# Shaping a minibinder against YukD

The target is YukD, from Eubacteriales.

Target sequence: MEKILAEISVPAIGKSYDVFLPKSITVAQAIRMLNQVFEGLNTEYFKDASEMFLCDKDNGVIYNPEEQIWETRITNGSKLLLI

Starting binder sequence: MEELSKFEKAFEAMEKIVKEAEERGLSPAEIAKKFYRALRTVSKYVKVEDLEELHEAAIEGGLEAALKAFEEIVEKLEKRAKQ

The two are predicted to dock like this:
């Protein structure tokens, strides 16, 4: 499975992480995967992925949850915001 | 659906958020998340920096600062929608 490496800023935690995202999953699935990682730090904030945004800090795009990662401009070295 | 009704829905959500925050004593992060969700109906016009400003306002100044930031953001979005 092809993956891309992105830097993901998570303001609710105040930190950034380098994360591999599979290209064949949707943005919604990527948010769920990320939320599972962070749920232990703030369960209420991260428990419902449908309420969160994945955004691109370089171009200002808020990604459509139904698109697959390969359909977006997300690529290796992308700087993203999970909020 | 009309663009104006989307902004009206955002303001309606704002009123509910204020009531919930006062009744439950929501944390700054929870306040920010609810305001982000209120912007979802107009997310086409939202920029990443708007979301970051709203988050910072909520964390630093709580409900009152978040509300002020949200109103300023919606005003900006209305202007962007007229372009």
């Amino acid at each position: 499975m092809e993956k891309i490496l992105a830097e993901i800023s998570v303001p609710a935690i105040g930190k950034s992480y380098d994360v591999f995202l599979p290209k064949s999953i949707t943005v919604a699935q990527a948010i769920r995967m990320l939320n599972q990682v962070f749920e232990g730090l703030n369960t209420e904030y991260f428990k419902d992925a449908s309420e969160m945004f994945l955004c691109d800090k370089d171009n200002g795009v808020i990604y459509n949850p139904e698109e697959q990662i390969w359909e977006t401009r997300i690529t290796n070295g992308s700087k993203l915001l999970l909020i | 659906m009309e663009e104006l009704s989307k902004f009206e829905k955002a303001f309606e959500a704002m009123e509910k958020i204020v009531k919930e925050a006062e009744e439950r004593g929501l944390s700054p992060a929870e306040i920010a998340k609810k305001f982000y969700r209120a912007l979802r109906t107009v997310s086409k016009y939202v920029k990443v920096e708007d979301l970051e400003e709203l988050h910072e306002a909520a964390i630093e100044g709580g409900l009152e600062a978040a509300l002020k930031a949200f109103e300023e953001i919606v005003e900006k979005l209305e202007k962007r929608a007229k372009q």

Every structure and binding effect here is a computed prediction, presumably a reasonable guess, and none has been measured.

## The binder's middle helices and their connecting loop

What is your verdict on Y36->W + R40->F + K47->L + E52->K in the starting binder: tighter, looser or the same? Looser, by prediction. Helix 2 receives two large aromatic groups, the following loop loses a charge, and helix 3 has one reversed. The binder has no reliable placement on the target before or after, so contacts cannot explain the decline. The starting sequence remains the template, the best design so far and the basis for the next swaps.

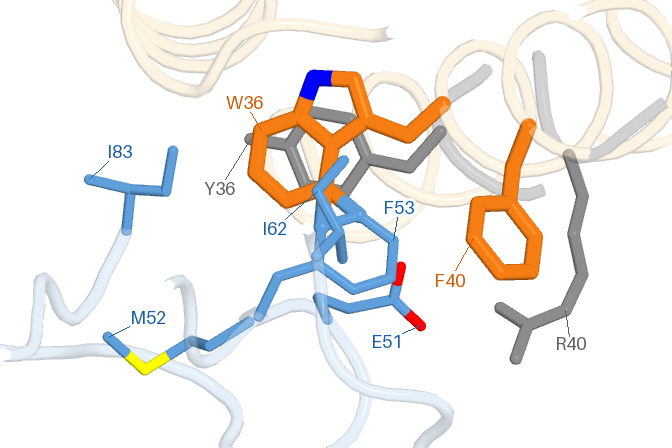
Y36->W + R40->F near target E51, M52, F53, I62 and I83, with the old binder laid onto the new pose, old side chains in gray, new ones in orange and target residues in blue. Each close-up shows one of several predicted models, with close polar atoms joined by dashes; only those that persist from model to model count as bonds in the text.

Is the R40->M + V48->T + H55->T variant predicted to be the better binder? No, it is predicted worse. Methionine removes a positive charge from helix 2, while two threonines put small, polar side chains into helix 3. The docking stays uncertain, and no single swap can be blamed.

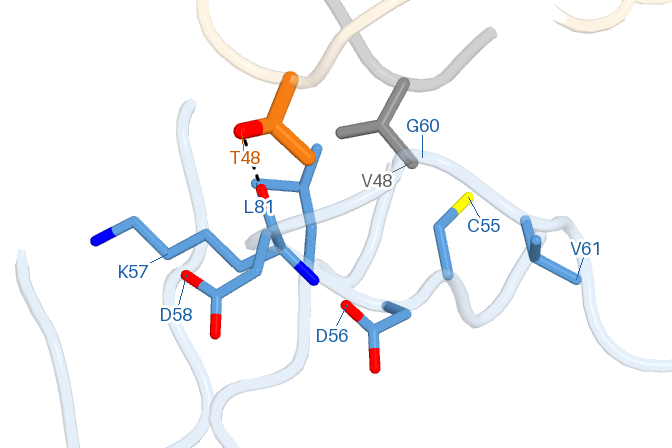
V48->T near target C55, D56, K57, D58, G60, V61 and L81.

Could I trouble you to assess whether K33->R makes a better or a worse binder? A worse one, in the prediction. This helix 2 swap keeps the positive charge but spreads it over a larger, flatter group. Arginine evidently cannot simply stand in for lysine here, though without a dependable pose the reason is unclear.

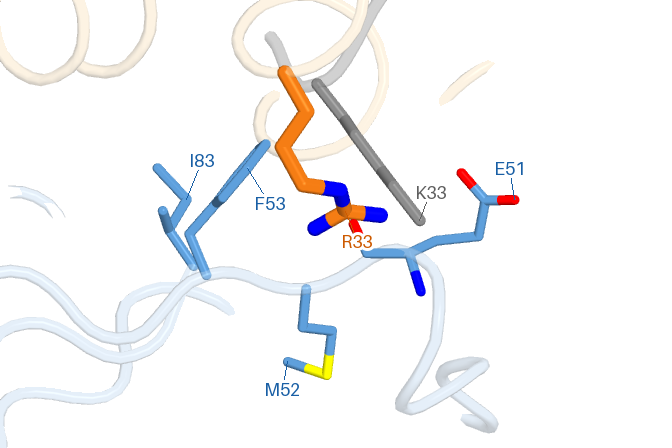
K33->R near target E51, M52, F53 and I83, with the old binder laid onto the new pose.

Would you call K33->L + E52->Y tighter, looser or unchanged? The predicted binding is looser. Charged residues on helices 2 and 3 give way to an aliphatic and an aromatic side chain, yet the added nonpolar surface does not settle the binder into a definite position.

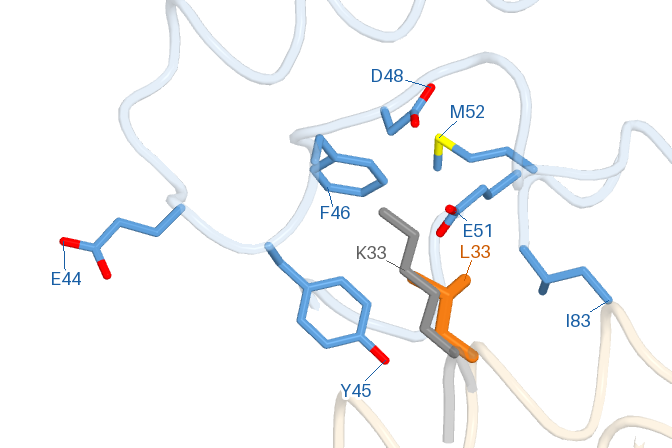
K33->L near target E44, Y45, F46, D48, E51, M52 and I83.

Is E8->Q + R40->L expected to bind better? No, it is predicted comparable. Helix 1 loses a negative charge and helix 2 a positive one, preserving the net charge. There are still no trustworthy contacts to interpret, and the template stays as it is.

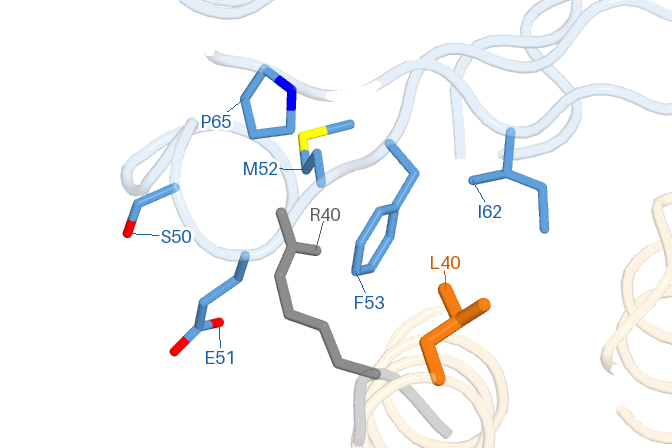
R40->L near target S50, E51, M52, F53, I62 and P65.

Does K33->I + R40->M + V48->T + L51->Q turn this into a better or a worse binder? A worse binder is predicted. Helix 2 becomes greasier and helix 3 more polar, with the pose still unresolved. Arginine, leucine and isoleucine at binder position 33 have now all appeared in poorer designs, which hints that lysine is useful, although only arginine is tested alone.

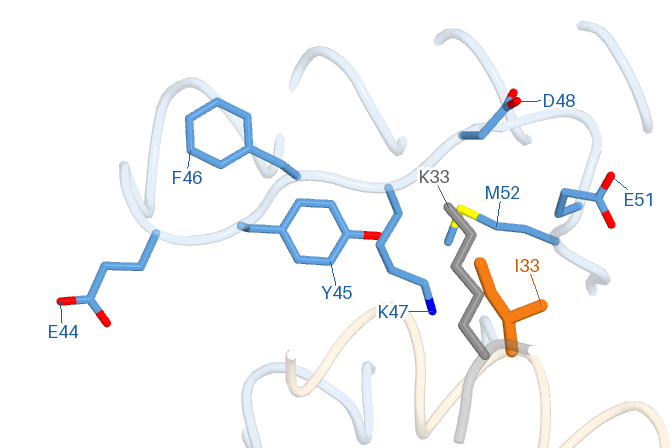
K33->I near target E44, Y45, F46, K47, D48, E51 and M52.

How do you judge R40->K + V46->R + L51->G + E52->T: tighter, looser or the same? About the same, as computed. Helix 2 keeps its charge, the loop gains one, and helix 3 loses a leucine and a glutamate. Since neither version docks convincingly, the tie says little about what these positions could contribute to a formed interface.

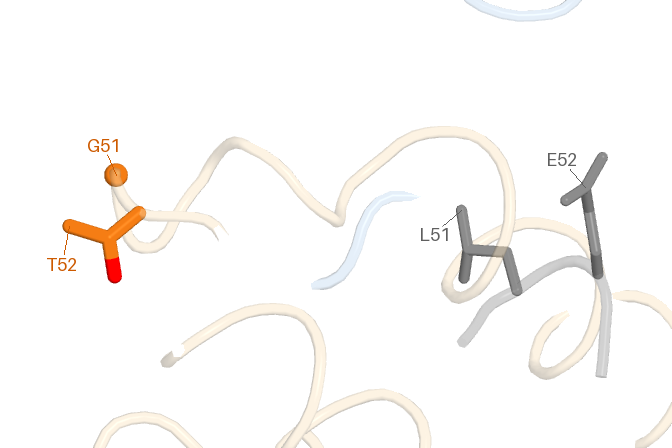
L51->G + E52->T, with the old binder laid onto the new pose and no target residue close enough to be drawn.

Is the K47->Y + V48->Y + L51->I + E52->Y variant predicted to be the better binder? No, it is predicted worse. Tyrosines are common at protein interfaces, but clustering them in the loop and helix 3, alongside a branched isoleucine, yields no credible pose. The starting sequence is still the template.

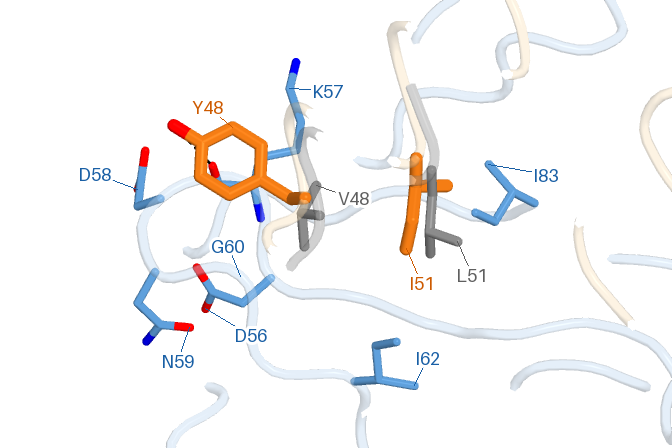
V48->Y + L51->I near target D56, K57, D58, N59, G60, I62 and I83.

## The front end of binder helix 2

Would you assess A29->L as giving a better or a worse binder? A better one, by prediction. Where the alanine version has no settled placement, L29 on helix 2 rests against the target's loop residue A12 and helical Y45. Leucine reaches farther than alanine and suits a methyl group and an aromatic ring, so it plausibly supplies a hydrophobic anchor. This swap comes alone and earns the credit, and it enters the template.

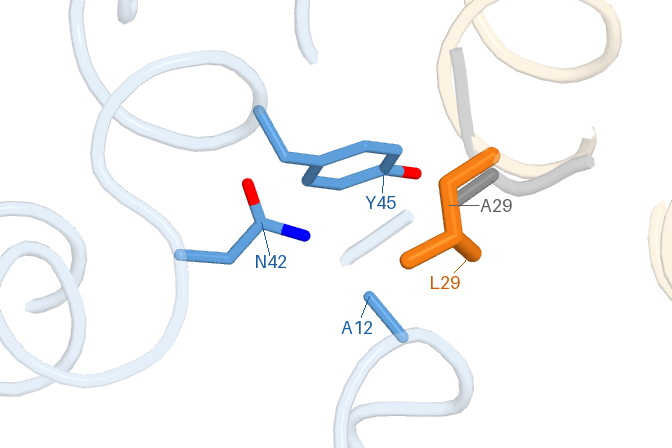
A29->L near target A12, N42 and Y45.

What is your verdict on E30->M + R37->K + E49->S: tighter, looser or the same? Tighter, in the prediction. On helix 2, E30 has no lasting contact, whereas M30 lies against target E44 and Y45. Replacing a negative charge near E44 with a flexible, nonpolar chain may both ease repulsion and add packing. K37 preserves the contact and salt bridge that R37 makes with target E51. Position 49 on helix 3 stays out of contact, while binder L51 gains target I62. Methionine is an appealing explanation, but it is not tested separately. All three swaps carry forward.

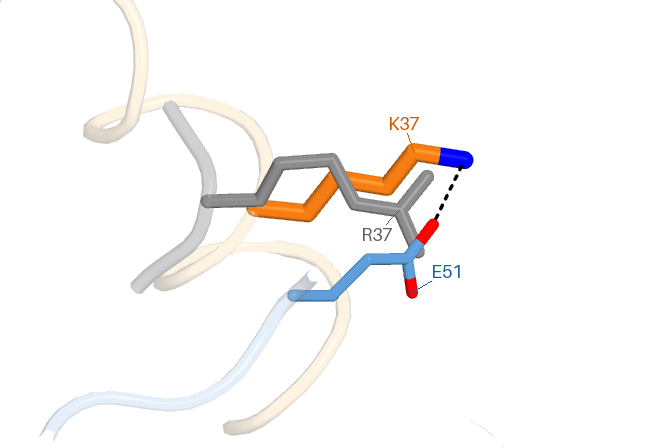
R37->K near target E51.

## Around target I83

Is Y36->W + K47->R expected to improve on this template? No, it is predicted far worse. Before the swaps, binder Y36 sits against I83 on a target strand, and the loop's K47 only grazes target G60. Afterward, the whole pose becomes unreliable. Tryptophan may be too bulky for the space beside I83, which seems likelier than trouble from a conservative swap at a marginal contact, though the two are not separated. Neither is kept.

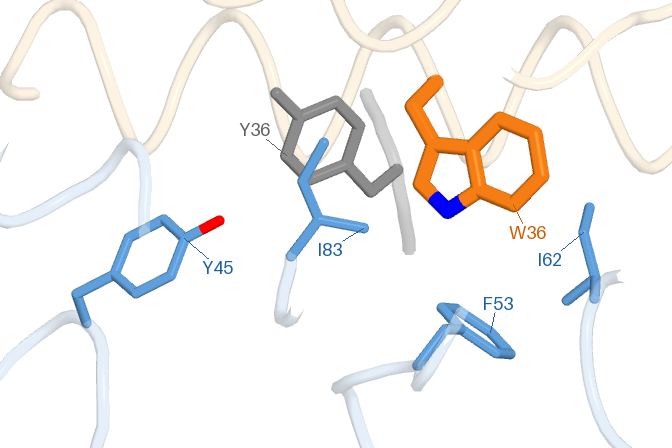
Y36->W near target Y45, F53, I62 and I83.

Could you assess whether Y36->L + H55->W + A58->V + E75->A makes a better or a worse binder? A better binder is predicted. L36 maintains the contact with target I83 using a smaller side chain. On helix 3, H55 reaches only target P11, but W55 spreads across P11, A12, Y45 and I83, a largely nonpolar patch well suited to a broad indole ring. Elsewhere, binder V48 gains target V61 and binder L51 loses I83. Positions 58 on helix 3 and 75 on helix 4 have no persistent target contact in either form.

Leucine may leave room for the tryptophan, since both touch I83, but the gain belongs to the four swaps together. They all join the template.

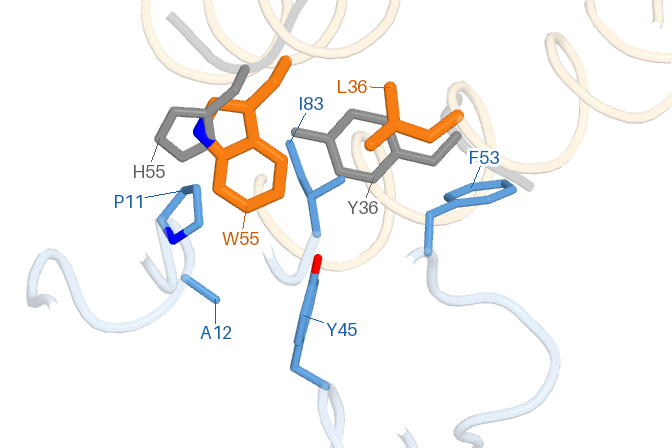
H55->W + Y36->L near target P11, A12, Y45, F53 and I83.

## Around target F53 and L81

Do you expect S43->R + V46->L to bind more tightly, more loosely or the same? More tightly, as modelled. Both positions lie in the binder loop between helices 2 and 3. S43 makes no regular contact, whereas R43 stretches over target F53 and P65 and hydrogen-bonds to the backbone of Y63. V46 touches target I62, and the longer L46 reaches F53 as well. Covering that strand's aromatic ring with leucine and arginine probably helps.

Helix 2 contacts shift too. Binder K33 gains a salt bridge to target E51 while giving up M52 and a hydrogen bond to the D48 backbone. Binder R40 gains E51 and a hydrogen bond to the target's S50 backbone, and L29 loses target Y45. The benefit may therefore be spread across the interface. Both swaps are retained.

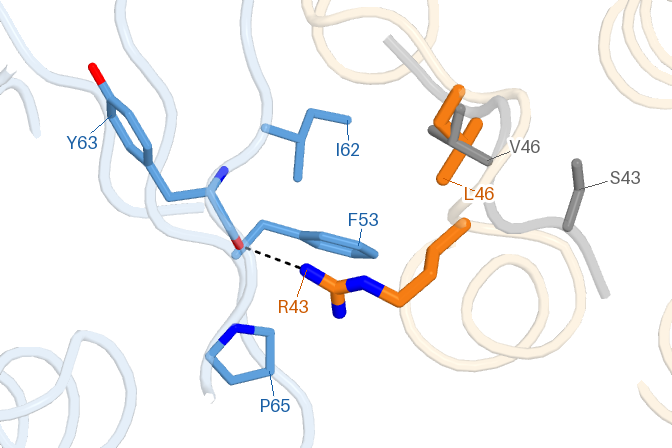
S43->R + V46->L near target F53, I62, Y63 and P65, with the old binder laid onto the new pose.

Is the R40->V + E52->I variant predicted to be the better binder? Yes, it is predicted better. On helix 2, V40 still touches target E51 and F53 but cannot make arginine's hydrogen bond to the S50 backbone. On helix 3, I52 settles against the target's strand residue L81, which glutamate only brushes. Binder L29 regains target Y45, and R43 loses its bond to the Y63 backbone. Improved nonpolar packing may outweigh the lost hydrogen bonds, though neither swap is isolated. This design becomes the template.

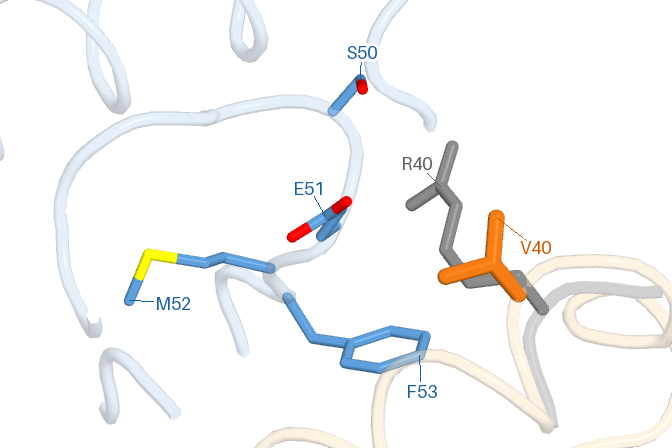
R40->V near target S50, E51, M52 and F53.

Does E15->D + R24->K + I52->E give a better or a worse binder? Neither, as the predicted binding stays comparable. The two helix 1 swaps conserve charge and make no sustained target contact. Restoring E52 weakens the contact with target L81, while binder V48 gains a backbone-to-backbone hydrogen bond with target G60. Either that bond compensates or the L81 contact matters little, so isoleucine should not get too much credit for the previous gain. The template is unchanged.

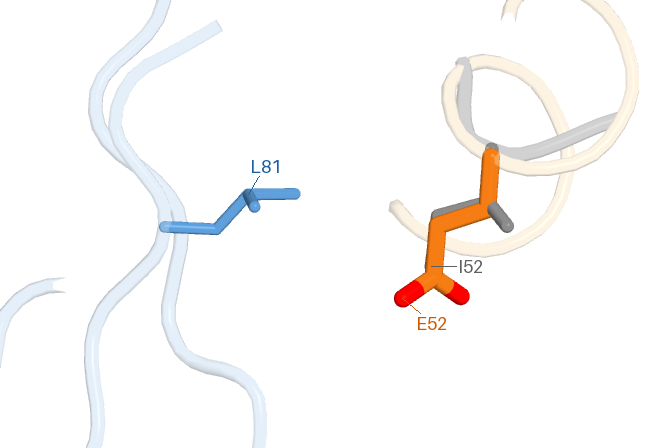
I52->E near target L81.

## Binder position 55 and the target's P11 loop

What is your verdict on the binder swaps Y45->F + W55->F: tighter, looser or the same? Looser, by prediction. The binder's own Y45, in its loop, has no stable target contact with or without its hydroxyl. On helix 3, F55 keeps target P11, A12 and I83 but no longer reaches the target's Y45. The smaller ring's reduced coverage may contribute, although an indirect effect of the loop swap is possible. Both swaps are dropped.

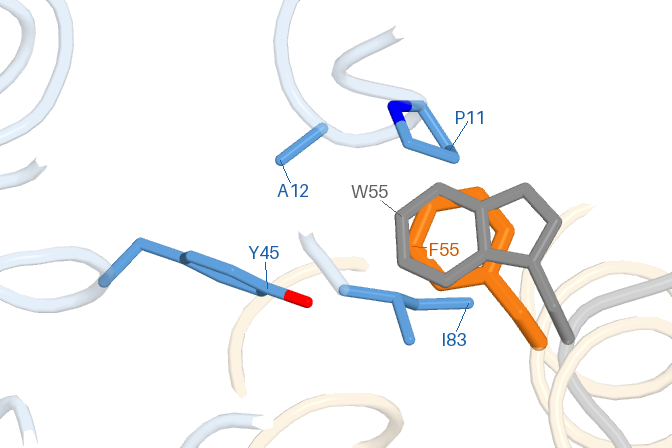
W55->F, from the Y45->F + W55->F design, near target P11, A12, Y45 and I83.

Is S5->E + V40->K + W55->F + L67->V predicted to bind better than the template? No, it is predicted comparable. F55 again loses target Y45. K40 keeps valine's contacts with target E51 and F53 and adds a hydrogen bond to the S50 backbone. Binder R43 recovers its bond to the target's Y63 backbone but leaves F53 and P65, and binder V48 loses target V61. Positions 5 on helix 1 and 67 on helix 4 stay away from the interface. The added hydrogen bonds may offset the lost packing, so phenylalanine at 55 is tolerable in some company. The template stands.

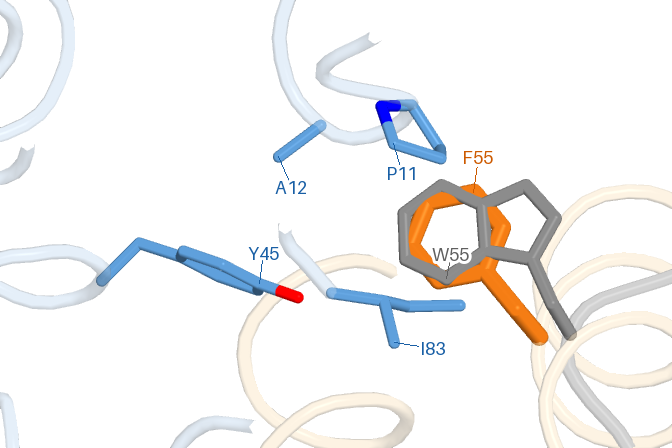
W55->F, from the S5->E + V40->K + W55->F + L67->V design, near target P11, A12, Y45 and I83.

## The whole interface

The best design overall is the template completed by R40->V + E52->I. It also carries A29->L + E30->M + Y36->L + R37->K + S43->R + V46->L + E49->S + H55->W + A58->V + E75->A. It is predicted to bind far better than the starting sequence, with a confidently modelled interface.

Final binder sequence: MEELSKFEKAFEAMEKIVKEAEERGLSPLMIAKKFLKALVTVRKYLKVSDLIELWEAVIEGGLEAALKAFEEIVAKLEKRAKQ

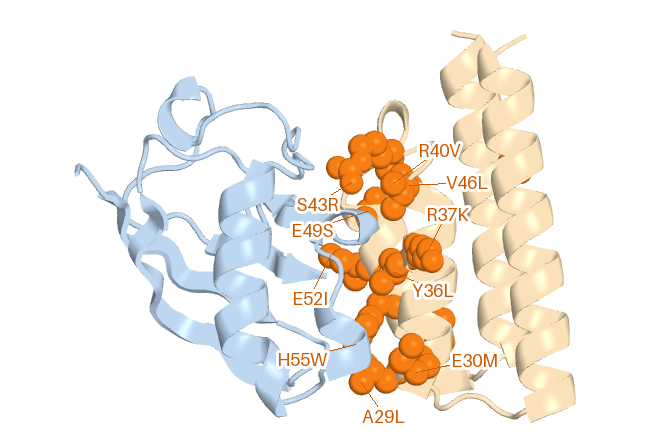
The whole final complex, with the target in pale blue, the binder in pale orange and side chains that differ from the start as orange spheres.

The predictions favor a largely hydrophobic face built from binder helices 2 and 3 and their connecting loop. The clearest single lesson is leucine at 29, against target A12 and Y45. Nearby, they favor a broad aromatic at 55, preferably tryptophan, spanning target P11, A12, Y45 and I83, with compact L36 also on I83 and uncharged M30 against target E44.

Around target F53, the favored design places V40, the long R43, and the aliphatic L46 and L51, with L51 also reaching I62 and I83. Binder V48 meets target C55, G60 and V61. Target E51 is matched by positive charges from binder K33 and K37, and K33 also lies against target Y45 and hydrogen-bonds to its backbone. Positions 40 and 52 look more permissive, since lysine and glutamate, respectively, appear there in comparable designs.

The predictions argue against tryptophan at 36, though it is never tested alone, and, more tentatively, against replacing K33. They also give no support to simply piling on aromatic residues, favoring nonpolar side chains sized to the patch of target each one faces.